Q: The target is a bacterial 5-oxoprolinase subunit B family protein, and the binder is a nanobody.

Target sequence: MAVVYDGPDLAEVAGQTGLSEAEVVAAHTATPWRVAFGGFAPGFAYLVGGDPRLRVPRRAEPRTTVPAGSVGLAGEFSGVYPRASPGGWQLIGRTDVVLWDLDREPPALLAAGATVRFVAVPA

Starting nanobody: QVQLVESGGGLVRTGGSLRLSCAASGSYPKDGAMKWYRQAPGLQREWIATIGAYGRTGYASSVEGRFTGSRENEETVYLYLNNLEPEDTAVYYCEVYDVPTRRAYWGQGTQVTVSS

Predicted starting complex, target first:
């Protein structure tokens, strides 16, 4: 999955983990993530199995609007917001990949047990 | 257009304290979080604190326990710098990020100098 790592919380994740921003991106892309389960919204998947150094809390105050395609971290999880919604995950990047599409069968891109590998791309 | 003004910097001795202020004016995002960064000479700018719209805070590990953020109102936040060390010498900036437009707005910074 191609990701532009220009998320508004990338610096916070770096500061909380003791990593550089470049090291956060390297850690997020170096290992495959696995879909543990879906929830929150149609097409949202909770991803596990990433680098344990990326474990960060939710934002103290959630945002009222998180854009579709936002790539986030919370606790042991990564995930991608399939639509604009409120949310408290720390946003490290964005993707143009469509996570929920009613013209697909099934509509959800990420099914339970699937593996996701993130790839950093320029803006 | 968002304008941010930091103030309260100065020269203090090791172990001293300062209060920094960041005041915002103009049209800024309703999510309202204001962030503090600092930049020491020759180093990259580092995030140190976030103060949310309802006054909840998060801190970088490098300053947690010594620095405390608070919100006065929708336009003004403070950063209390306690037990200052020479390594805290930097220009301190506040920032507001508009998520829909992916625009960061920065103040001009306020100098903090900690002498031994």

How does this design sit on the target?

A: The structures here are computed, so every effect on binding is a prediction rather than a measurement. Numbering runs sequentially along each chain, without an antibody scheme.

In the binder's CDR1, D31 lies against target R63 and hydrogen-bonds to target T64. Binder K35 hydrogen-bonds to the target's P8 backbone and forms a salt bridge with its E12, close to the like charge of its R63. In CDR2, the backbone from A53 to R56 hydrogen-bonds to target E61. In CDR3, Y97 rests on target P8, V99 on target R63 and P67, and R102 on target R94. The framework contributes Y37, W47, A60 and S61, which cover a target helix from A11 to Q16.

Q: The first round makes the binder replacements Y54F and Y97R. Does this variant enhance binding?

A: No, predicted binding falls sharply. Binder Y54 normally leans on target E61, and Y97 on target P8, but the variant has no reliable placement. Trading an aromatic ring for a charge beside proline may be costly, though the replacements are not tested separately. The starting sequence remains the working design.

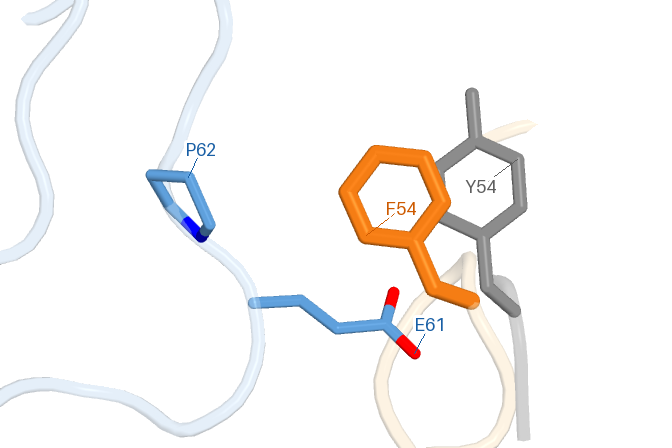
Y54F overlaid on the earlier pose, with the old side chain gray, the new one orange, and target E61 and P62 blue. Only one of the repeated predictions is pictured each time, with dashes for its possible hydrogen bonds; some don't hold up in repeat predictions, and the text doesn't count them.

Q: Explain how A53S with T57Q changes binding.

A: It badly erodes predicted binding. Binder A53 bonds to target E61 through its backbone, while T57 has no lasting contact. The variant finds no convincing pose, and the old contacts do not explain why.

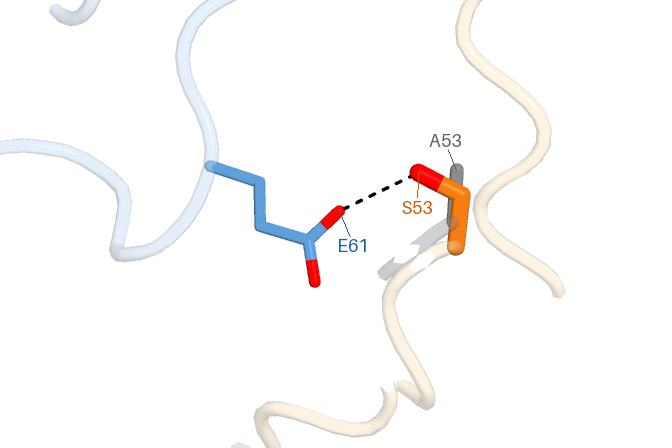
A53S beside target E61.

Q: Should R56T with R102F be avoided?

A: Yes, modelled binding drops steeply. Binder R56 lies along target A60 and E61 and hydrogen-bonds to both, while R102 touches target R94. Phenylalanine would remove a pairing of positive charges, but the variant cannot be placed with confidence, and either replacement could be responsible.

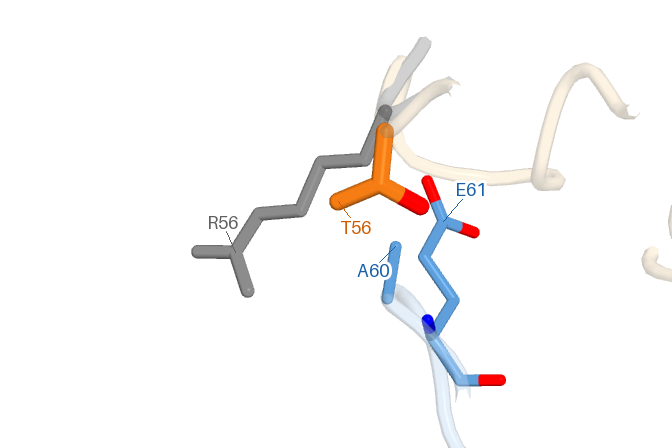
R56T overlaid on the earlier pose, near target A60 and E61.

Q: Does R56V with Y59H leave affinity intact?

A: No, predicted affinity drops a long way, and no dependable pose emerges. Binder Y59 only grazes target Q16. Branched valine might suit the loop around target E61 poorly, as might threonine in the previous round, but neither is tested alone.

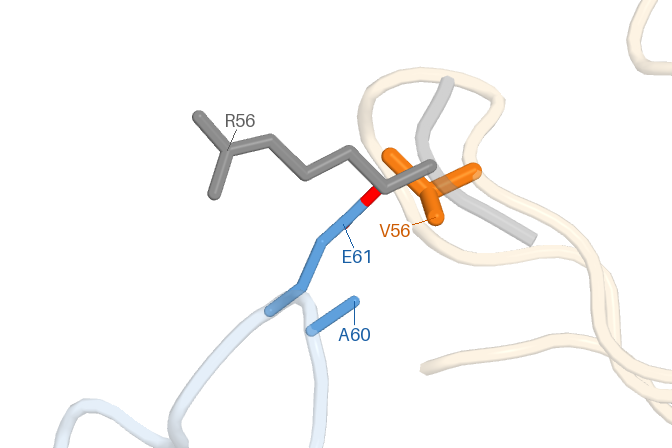
R56V near target A60 and E61.

Q: Does the D31E and R102N variant enhance binding?

A: No, it is expected to bind far more weakly, with no clear placement. Lengthening binder D31 could upset its hydrogen bonding to target T64, and shortening R102 could lose the contact with target R94. Their shares of the loss are unknown.

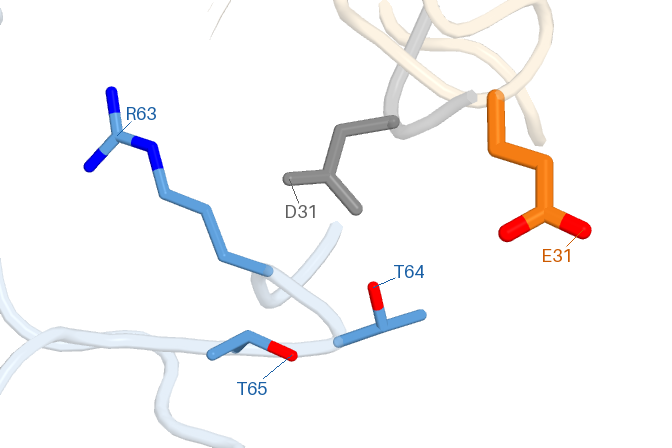
D31E overlaid on the earlier pose, with target R63, T64 and T65.

Q: Briefly, how does A33V change binding?

A: It severely erodes predicted binding. Binder A33 just brushes target R59, yet valine leaves the nanobody without a trustworthy pose. There may be no room for a branched side chain, although so faint a contact says little about the cause.

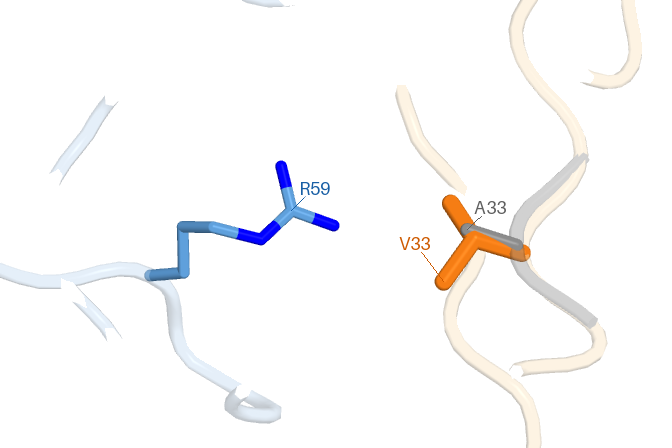
A33V beside target R59.

Q: Should R56Q with R102K be avoided?

A: Yes, computed binding drops, and the nanobody sits differently. Binder Q56 leaves the target's A60 and E61 to lie against its T17 and R53 and hydrogen-bond to its R55 backbone. Binder K102 makes no persistent contact. The working design is still the starting one.

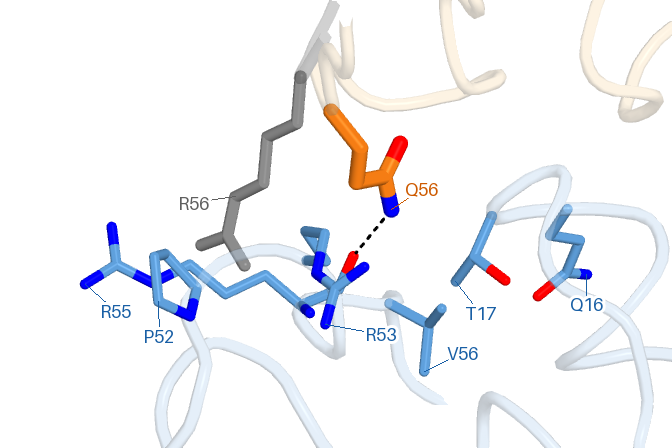
R56Q with the old binder overlaid on the new pose, near target T17, R53 and R55.

Q: Does K35R with R56S leave affinity unchanged?

A: No, predicted affinity actually increases. Binder R35 keeps the bonds to target P8 and E12 and adds a salt bridge to target D9, plausibly because its broad charged group can span both acids. Binder S56 gives up target A60 but adds a hydrogen bond to target E61 alongside its backbone one. Elsewhere, binder S61 gains a bond to the target's G15 backbone, and binder D31 loses its bond to the target's T64 backbone. Neither replacement can take sole credit, and both enter the working design.

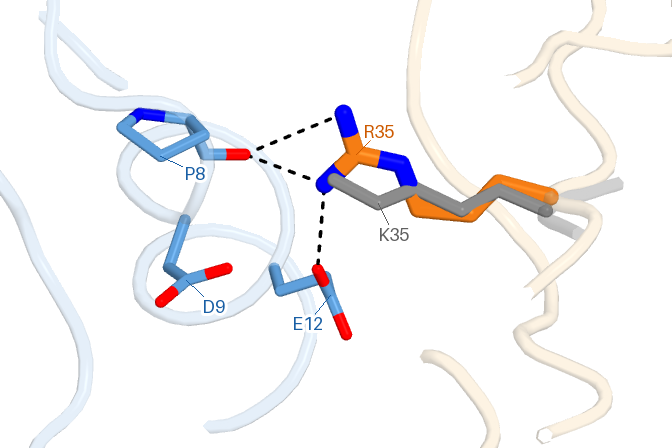
K35R with target P8, D9 and E12.

Q: Does Y97M enhance binding further?

A: No, it greatly reduces modelled binding, leaving no reliable pose. This round isolates binder Y97, which rests on target P8. Aromatic rings stack well against proline, and flexible methionine probably cannot supply the same flat surface.

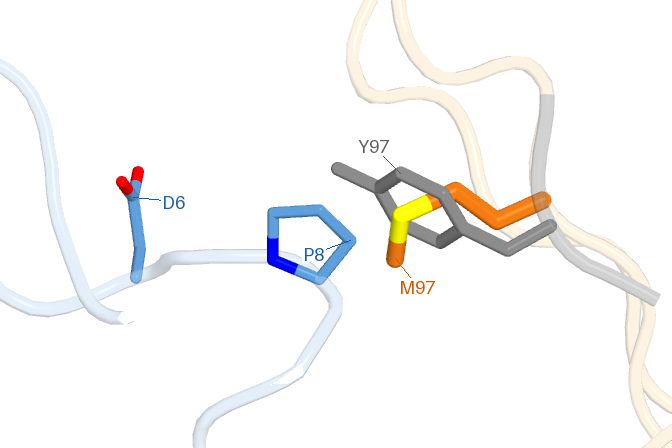
Y97M near target D6 and P8.

Q: What does Y54D do to binding?

A: It erodes predicted binding heavily. The variant has no convincing placement, but binder Y54 lies against target E61, so aspartate would put one acid beside another. Repulsion is a likely cause.

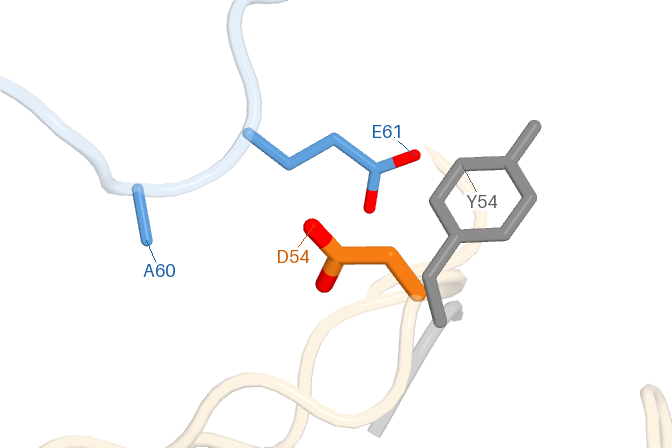
Y54D near target A60 and E61.

Q: Should S56G with V99L be avoided?

A: No, the pair boosts predicted binding. Binder G56 keeps only the backbone bond to target E61. Binder L99 touches target P8 and P67, where valine touches target R63 and P67. The longer hydrophobic side chain may fit better between the prolines, or glycine may ease the CDR2 turn. The gain comes even though binder R35 loses its salt bridge to target D9. Both replacements are carried forward.

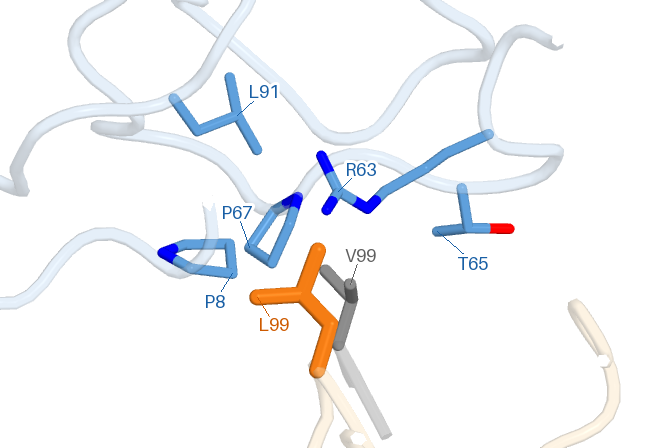
V99L among target P8, R63, T65, P67 and L91.

Q: Does Y97L with R102F leave affinity intact?

A: No, computed affinity falls sharply, and the pose becomes uncertain. The pair alters the binder's contacts with target P8 and R94. Losing the tyrosine ring could be enough, given Y97M, but R102F may contribute.

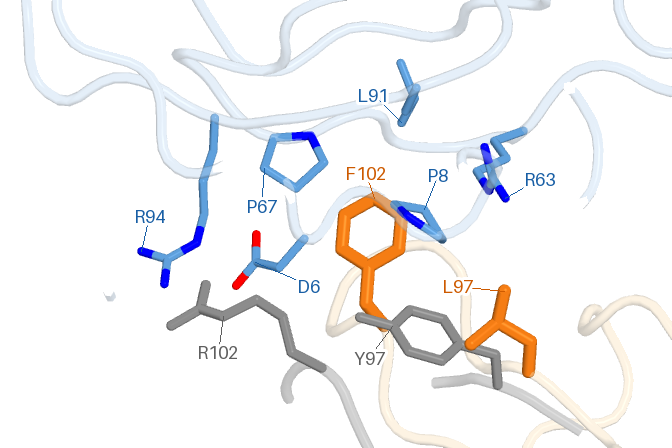
R102F and Y97L overlaid on the earlier pose, with target P8, P67 and R94.

Q: Does the D31A and Y97K variant enhance binding?

A: No, it is predicted to bind far less well, without a dependable placement. In the current working design, binder D31 only skims target R63 and T64. That makes the swap from ring to charge against target P8 the likelier cause, though it is not isolated.

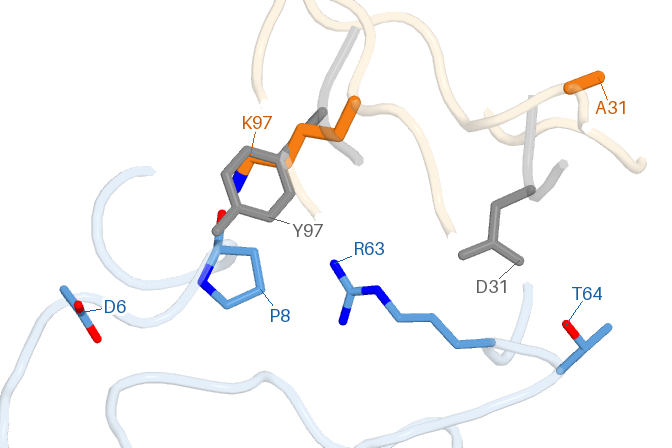
D31A and Y97K overlaid on the earlier pose, with target D6, P8, R63 and T64.

Q: Explain briefly how Y54K changes binding.

A: It boosts modelled binding. Like the tyrosine, binder K54 lies against target E61 and bonds to it through the backbone, so these contacts alone do not explain the gain. A positive charge near the glutamate is a reasonable inference, and fits the loss with aspartate, although no salt bridge appears there. K54 joins the working design.

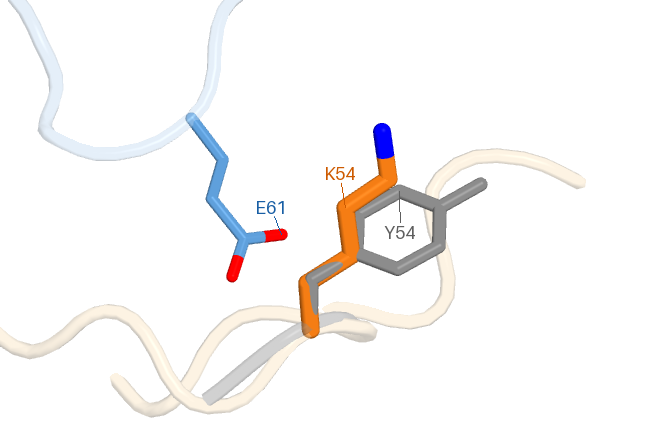
Y54K beside target E61.

Q: Should G55Y be avoided?

A: Yes, predicted binding drops steeply, and no credible pose remains. Binder G55 sits within the stretch of backbone that holds target E61. Glycine can adopt backbone angles that other residues resist, and this turn may depend on them.

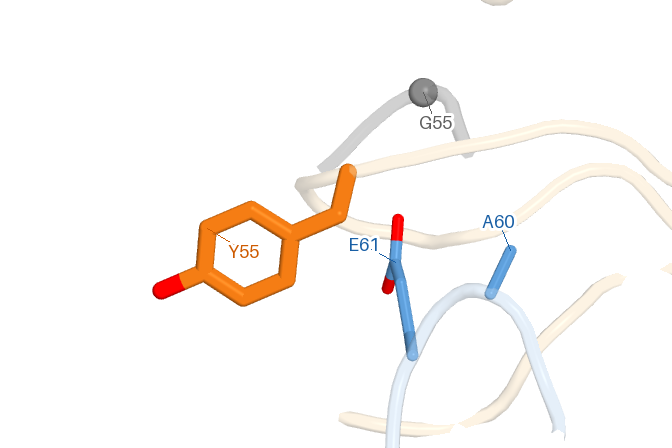
G55Y overlaid on the earlier pose, near target A60 and E61.

Q: Does G55H leave affinity intact?

A: No, expected affinity is much lower. Binder H55 retains the backbone bond to target E61, while binder D31 loses its packing against target R63. That modest change hardly explains so large a fall, but both replacements of G55 suggest that the position tolerates bulk poorly.

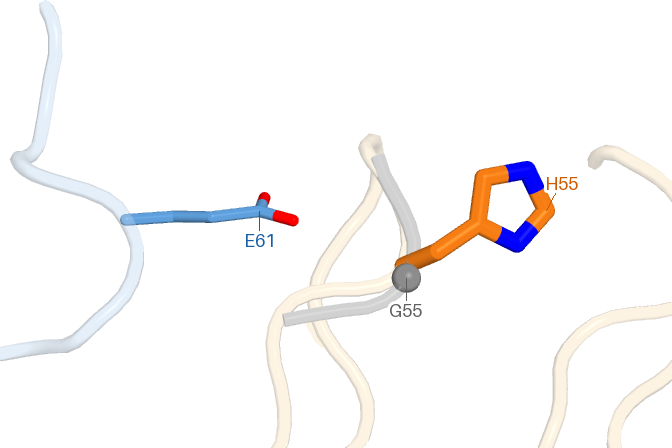
G55H beside target E61.

Q: Does T57W enhance binding?

A: No, it strongly reduces predicted binding. Binder T57 scarcely reaches target A60, whereas tryptophan presses against target R59 and A60. Meanwhile, target E61 loses its packing with binder K54 and its bond to the binder's G55 backbone, and binder D31 comes off target R63. The large ring seems to gain its own contacts by displacing more useful ones.

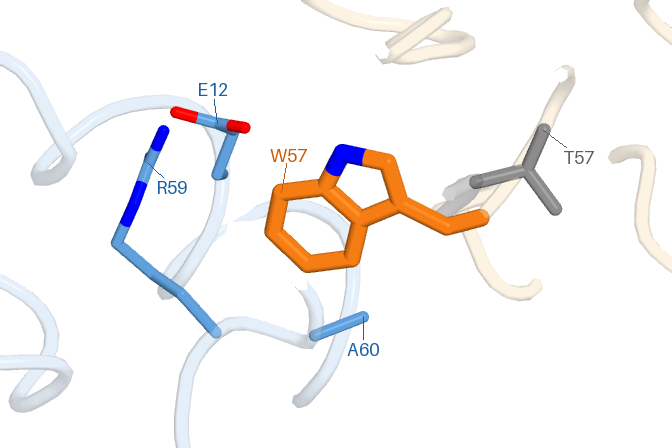
T57W with target E12, R59 and A60.

Q: In short, how does Y97L with L99K change binding?

A: It deeply erodes computed binding, and the variant has no settled placement. In the working design, binder Y97 covers target P8, and L99 now touches target P8, R63 and P67. Removing the ring and adding a positive charge near that arginine could each hurt.

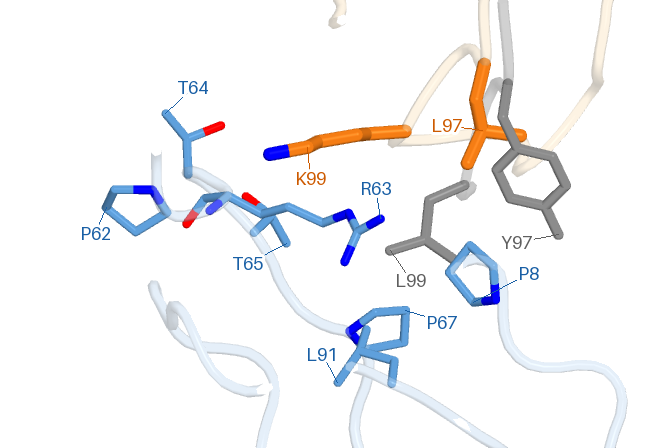
L99K and Y97L overlaid on the earlier pose, with target P8, R63 and P67.

Q: Should R35K with K54D be avoided?

A: Yes, predicted binding drops a long way. Binder K35 preserves the hydrogen bond to target P8 and the salt bridge to target E12. Binder D54 keeps its contacts with target E61 but brings a like charge close to it. Together with Y54D, this points to repulsion, although the return to lysine at binder position 35 may also matter. Neither replacement is kept.

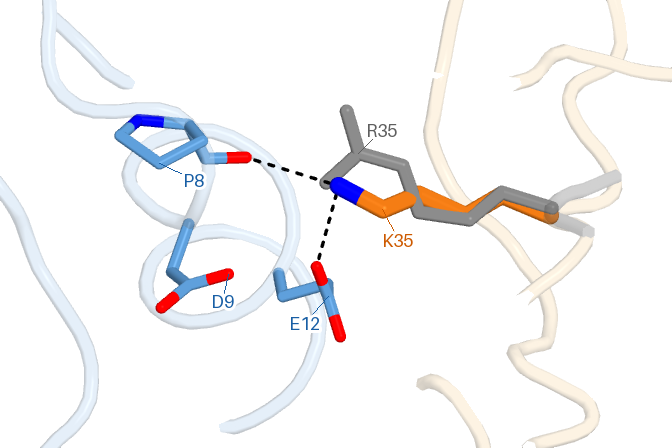
R35K with target P8, D9 and E12.

Q: Which design comes out best overall?

A: It is the working design carrying K35R, Y54K, R56G and V99L. It is predicted to bind far better than the start, and its interface is modelled with confidence. That interface also includes a salt bridge from binder D31 to target R63 and a hydrogen bond from binder T50 to target E12.

Its sequence is: QVQLVESGGGLVRTGGSLRLSCAASGSYPKDGAMRWYRQAPGLQREWIATIGAKGGTGYASSVEGRFTGSRENEETVYLYLNNLEPEDTAVYYCEVYDLPTRRAYWGQGTQVTVSS

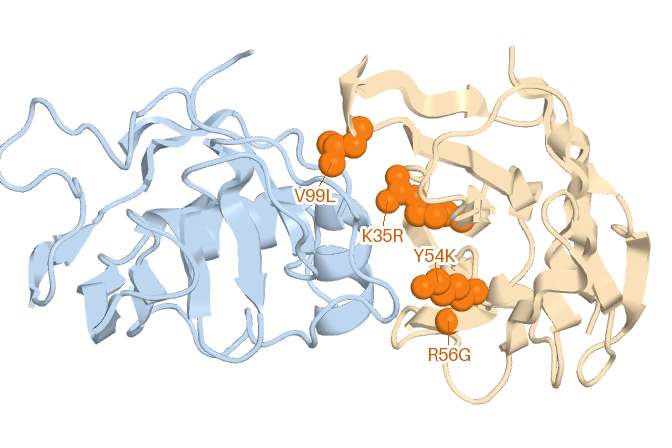
The whole final complex, with the target pale blue, the binder pale orange, and side chains that differ from the start as orange spheres.

Q: What does this target want from a binder?

A: The predictions favor a CDR2 whose backbone, from position 53 to 56, cradles target E61. The best version has lysine at 54 among small residues: alanine at 53 and glycine at 55 and 56. They also favor a positive side chain at binder position 35, facing target E12 and the target's P8 backbone. Over target P8 and P67, they favor aromatic tyrosine at binder position 97 and hydrophobic leucine at 99. Binder R35, G56 and L99 each arrive with another replacement, so their individual benefits are less certain than that of K54.

The binder's framework residues Y37, W47, A60 and S61 cover the target helix in both the starting and best designs, though no round tests them.

On the binder, the predictions argue against an acid at 54, bulky rings at 55 or 57, valine at 33, and giving up the ring at 97. Added contact is unlikely to help if it loosens the backbone's hold on target E61.